Target, the chemotaxis protein CheW from Pseudomonas: MNMATLGHESTAHQYLTFILAGEHYAVDTLSVREILEYTRFTPVPRMPPTVRGATNLRGAVVPVIDLLARFSGERTTLGKRTCIVILDVPDEDRPQPLGVLVDAVSAVREISPHEIQPAPAFGSHLRSEFITGVVRLDDRFVTLLALDQVLDLETLGTSTTSDVGRTVRP

Starting design, a 72-residue minibinder: NNHSKREALKERFRGLLILIKLFRKYLGEKFEETAKEFEEDAEEMYENPDEFESADEFIKDLFEAMEYYYNQ

The site on CheW was a largely nonpolar stretch, including V44, M47, V51, V61 and P63, bordered by charged residues such as R46, R94 and E154. The binder met it with helices 1 and 3. All structures and binding outcomes here were computed, not measured. Each step changed the incumbent, the best design so far, and every change was to the binder.

With E11K+L16N+K21M, the binder was predicted to grip the target less well. K11 gave up a salt bridge to the target's R94, and polar N16 only grazed the target's V61, where leucine had rested. M21's closer contact with the target's L153 apparently did not compensate.

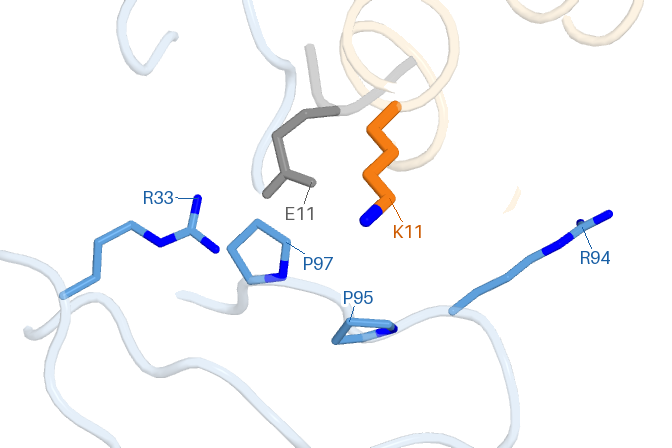
E11K near the target's R94 and P95, with the old side chain gray, the new one orange and target residues blue. These views use one predicted model apiece and draw its polar contacts as dashes; the text follows the consensus of the predictions, so the two can differ.

Under E11Q+L22K, predicted affinity fell far below the incumbent's. No reliable bound arrangement emerged, so new contacts could not be read. Plausibly, a charge was unwelcome where L22 had met the target's V51 and L156, though the acid facing R94 was removed too.

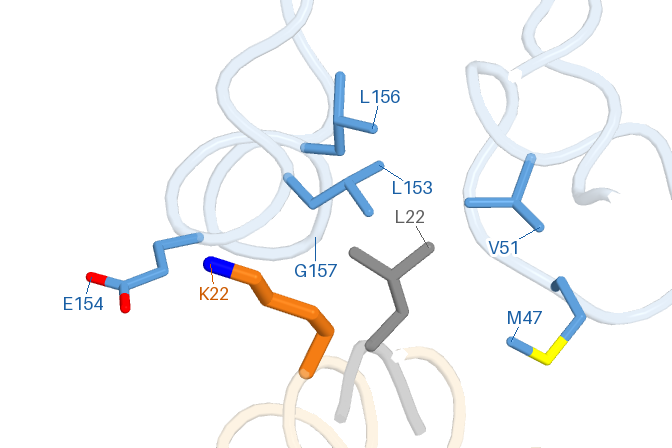
L22K beside the target's V51, L153 and L156.

Under L22W+M66Y, predicted affinity moved upward, giving a new incumbent. Tryptophan kept leucine's target partners, reached P63, I65 and G157 as well, and hydrogen-bonded to the backbone of L153. Y66 added the target's V44 and a hydrogen bond to its R46 backbone. Both rings offered broad nonpolar surfaces with a polar group, and either may have helped.

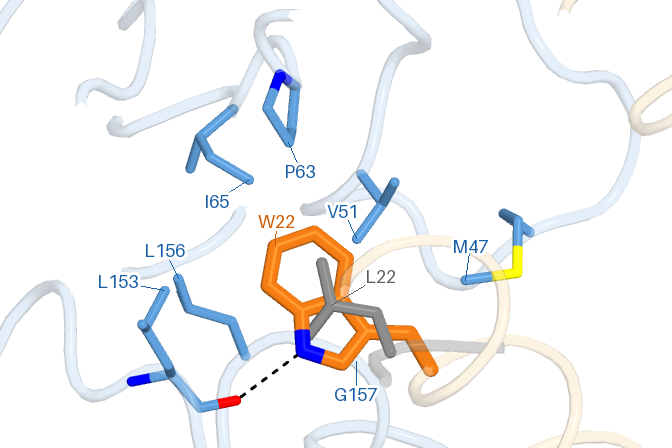
L22W among the target's V51, P63, I65, L153 and L156.

According to the model, R14E+F63L likely diminished binding greatly. The binder's R14 had formed a salt bridge with the target's D91 and hydrogen bonds with P95 and Q96; glutamate traded these for a salt bridge to R94. Leucine at 63 retained the target's T42 and V44 but lost P43, G53 and A54.

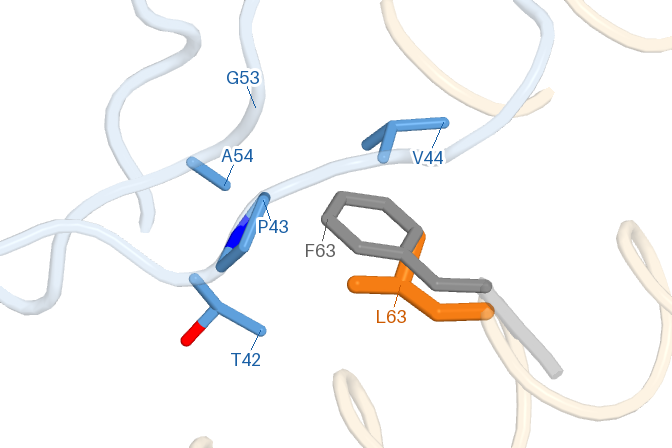
F63L beside the target's T42, P43 and V44.

When F23M+N71D was introduced, predicted affinity rose, and both changes were carried forward. D71 turned a glancing contact with the target's R46 into a salt bridge, and the binder's E67 also paired with that arginine. M23 touched the target's V44 and M47 more lightly than phenylalanine had, so charge pairing seemed the likelier explanation.

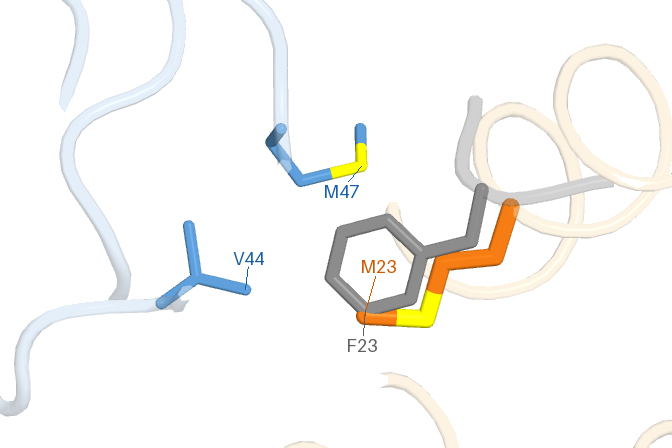
F23M next to the target's V44 and M47.

With R12Q, the binder was expected to grip better, and this became the incumbent. Like arginine, glutamine lay against the target's G59 and A60 and kept a backbone hydrogen bond to V61. Elsewhere, the binder's M23 settled against M47. The similar contacts explained little, although shedding positive charge near the target's R58 may have helped.

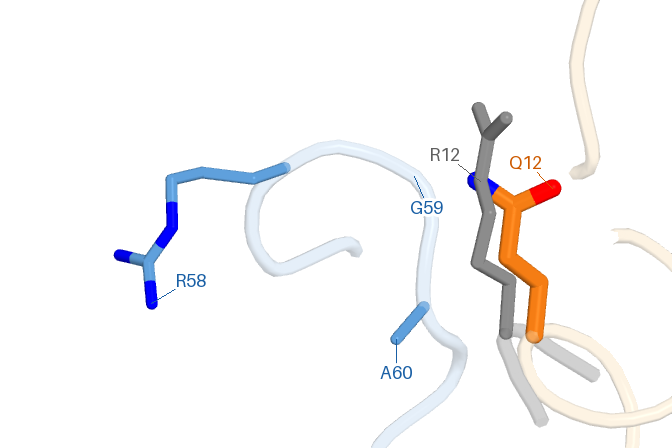
R12Q near the target's R58, G59 and A60.

For K25R+D56L, predicted affinity dropped below the incumbent's. Arginine preserved lysine's salt bridge and backbone hydrogen bond with the target's E154 but lost T158. Leucine could not replace aspartate's hydrogen bond to the target's N56 and merely brushed T42, perhaps the greater cost.

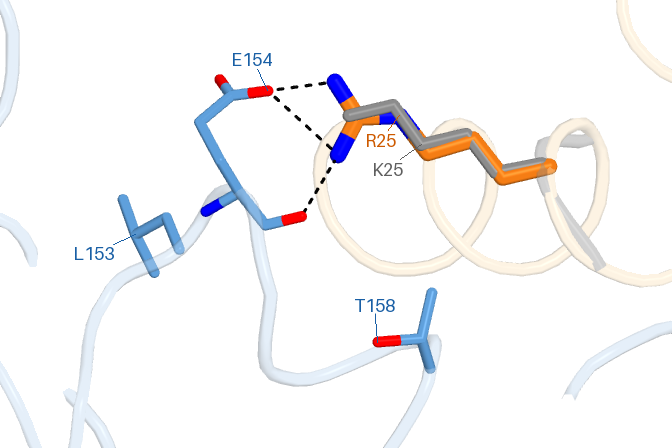
K25R beside the target's E154 and T158.

Under L16A+T34I+F63I, computed affinity moved sharply downward. A16 still reached the target's V61, while I63 held T42 and V44 but lost P43, P45 and G53. Position 34, in helix 2, had no lasting target contact before or after. The binder's L19 also left the target's P63.

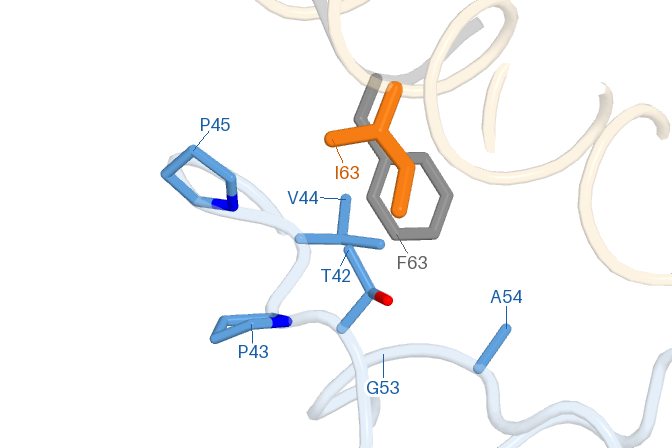
F63I with the target's T42, P43, V44, P45 and G53.

The model indicated that L16A+K30L+F63I likely weakened binding greatly too. A16 and I63 made the same contacts as in the previous step, and L19 again lost the target's P63. Neither lysine nor leucine at 30 steadily engaged the target, leaving the contributions of the changes unresolved.

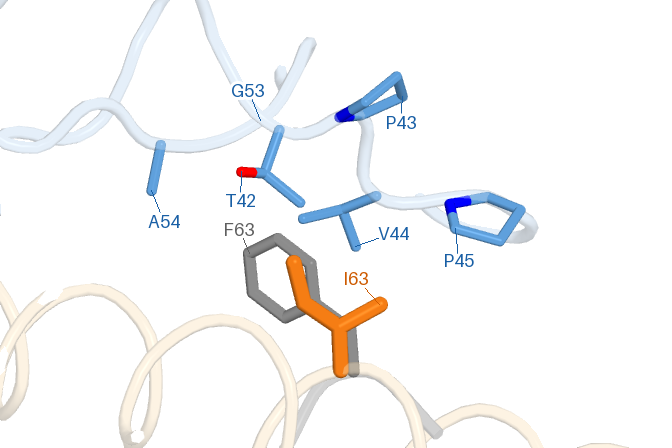
F63I near the target's T42, V44 and P45.

When E67D was made, predicted affinity fell. Aspartate kept the contact with the target's P45 and the salt bridge to R46, but the binder's R14 lost its hydrogen bond to Q96, and M23 slipped from M47. The shorter acid may have needed a small shift of the binder to reach its partner.

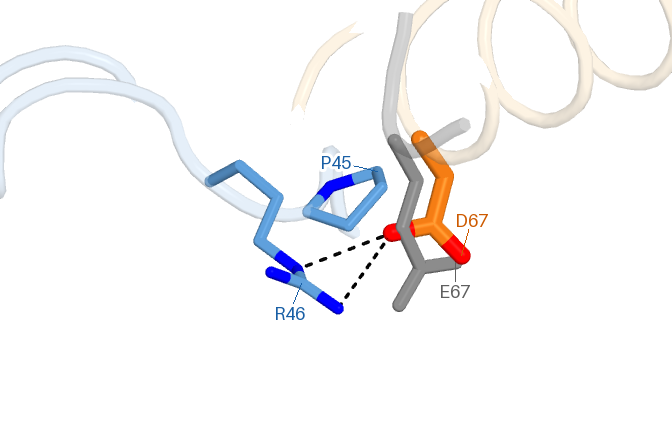
E67D beside the target's P45 and R46.

With I59L+Y66F, the predicted grip was about the same, and the incumbent stayed. L59 kept the target's A54 and V61 but lost T42. F66 still lay against R46 and M47 without tyrosine's backbone hydrogen bond, suggesting that the ring mattered more than its hydroxyl.

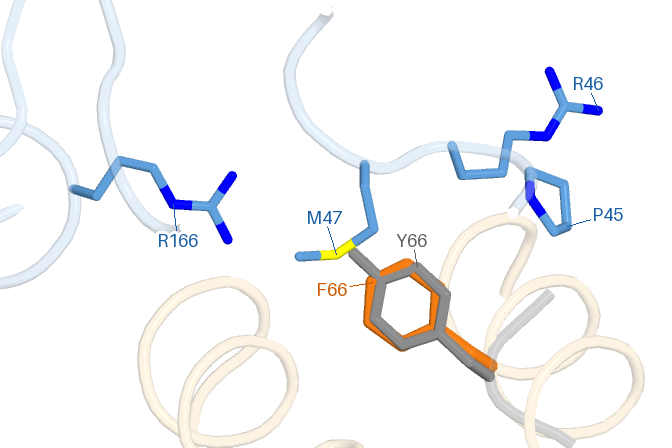
Y66F against the target's R46 and M47.

For L16A+Y26H, modelled affinity declined from the incumbent's. A16 retained the target's V61, and histidine added M47 and a hydrogen bond to the R46 backbone to tyrosine's contact with P48. However, the binder's K25 lost its salt bridge to E154, and R14 its hydrogen bond to the R94 backbone, possibly outweighing those gains.

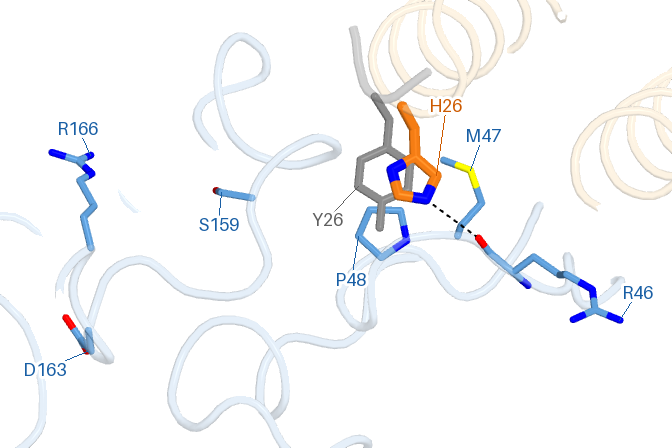
Y26H near the target's R46, M47 and P48.

Under R14H+E67Q, predicted affinity moved downward. Histidine, shorter and mostly neutral, hydrogen-bonded to the target's D91 but lost arginine's salt bridge and its hydrogen bonds to R94, P95 and Q96. Q67 kept the target's P45 but had no charge to pair with R46. Either loss could have been responsible.

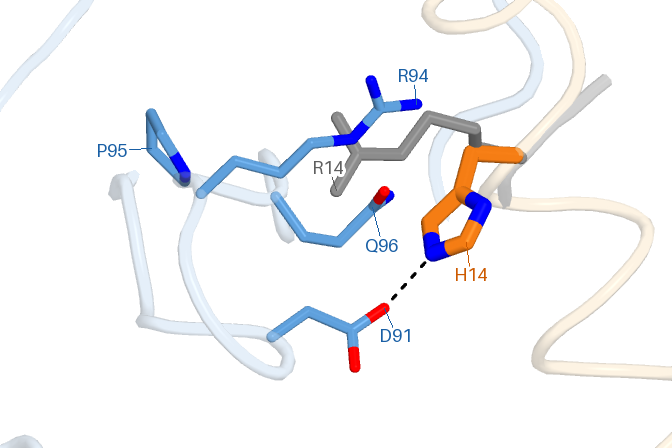
R14H among the target's D91, R94, P95 and Q96.

According to the model, L16A+F31N+F63I likely enhanced binding, and all three changes were kept. A16 again touched the target's V61, and I63 only T42 and V44. Elsewhere, the binder's F13, I18 and M23 gained V61, P63 and V44, respectively. L16A+F63I had fared far worse alongside T34I or K30L, so the accompanying change evidently mattered. Loop position 31 had no steady target contact with either side chain; it may have altered how the helices sat, but the contacts did not establish this.

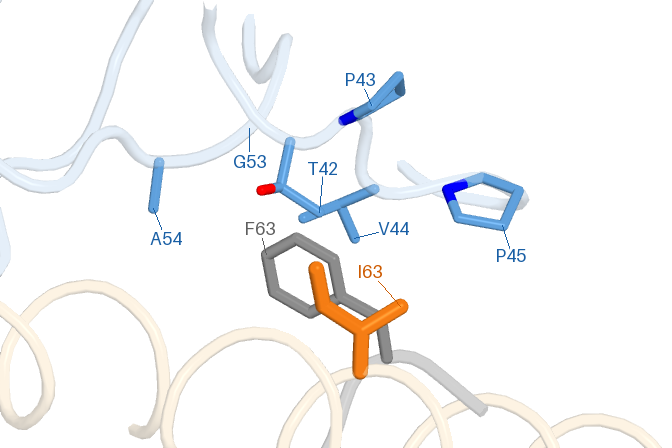
F63I alongside the target's T42, P43 and V44.

When Y26F+D41E+Y70F was introduced, predicted affinity held steady, and the incumbent remained. F26 kept the target's M47 and P48 while losing R46, and F70 rested on R46 as tyrosine had. Position 41 stayed clear of the interface. Neither hydroxyl appeared essential.

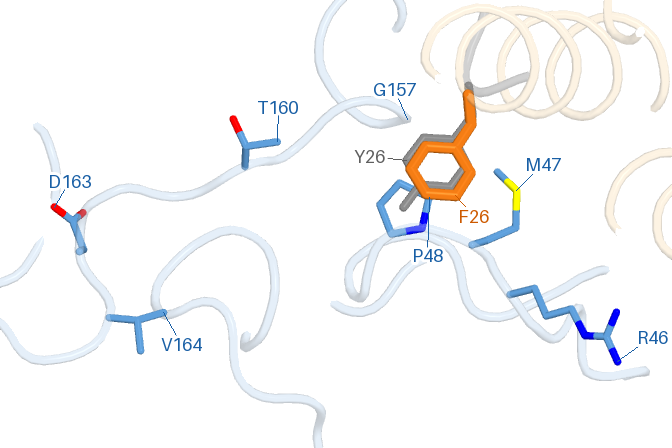
Y26F beside the target's R46, M47 and P48.

The best design carried R12Q+L16A+L22W+F23M+F31N+F63I+M66Y+N71D. It had a confidently modelled interface and was predicted to bind far better than the start.

Final design: NNHSKREALKEQFRGALILIKWMRKYLGEKNEETAKEFEEDAEEMYENPDEFESADEFIKDLIEAYEYYYDQ

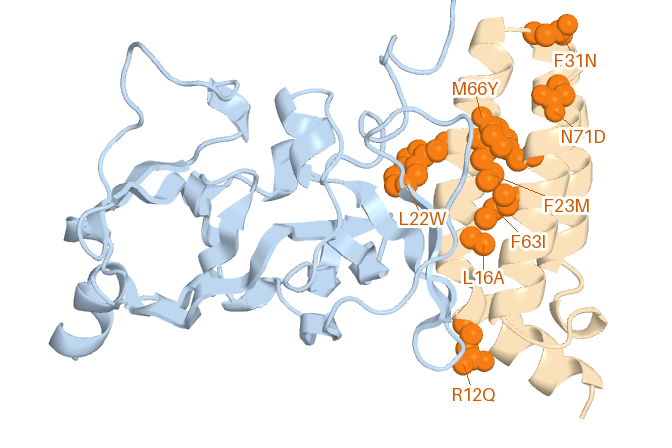
The final complex, with the target pale blue, the binder pale orange and side chains that differ from the start as orange spheres.

The predictions favored nonpolar coverage of CheW's central stretch: tryptophan at binder position 22 against the target's V51, P63, I65 and L156, aromatic rings at 26, 66 and 70 along R46 to P48, and hydrophobic side chains at 18, 23, 59 and 63. Around this, they favored binder R14 facing D91, K25 facing E154, D56 facing N56, and the acids E11 facing R94 and E67 and D71 near R46. Glutamine was preferred to arginine at 12, while the smaller A16 and I63 were favored only in company with N31.

The predictions argued against shortening the acid at 67 and, less certainly because other changes came along, against lysine at 22, replacing R14, removing the acids at 11, 56 or 67, and putting asparagine at 16 or histidine at 26.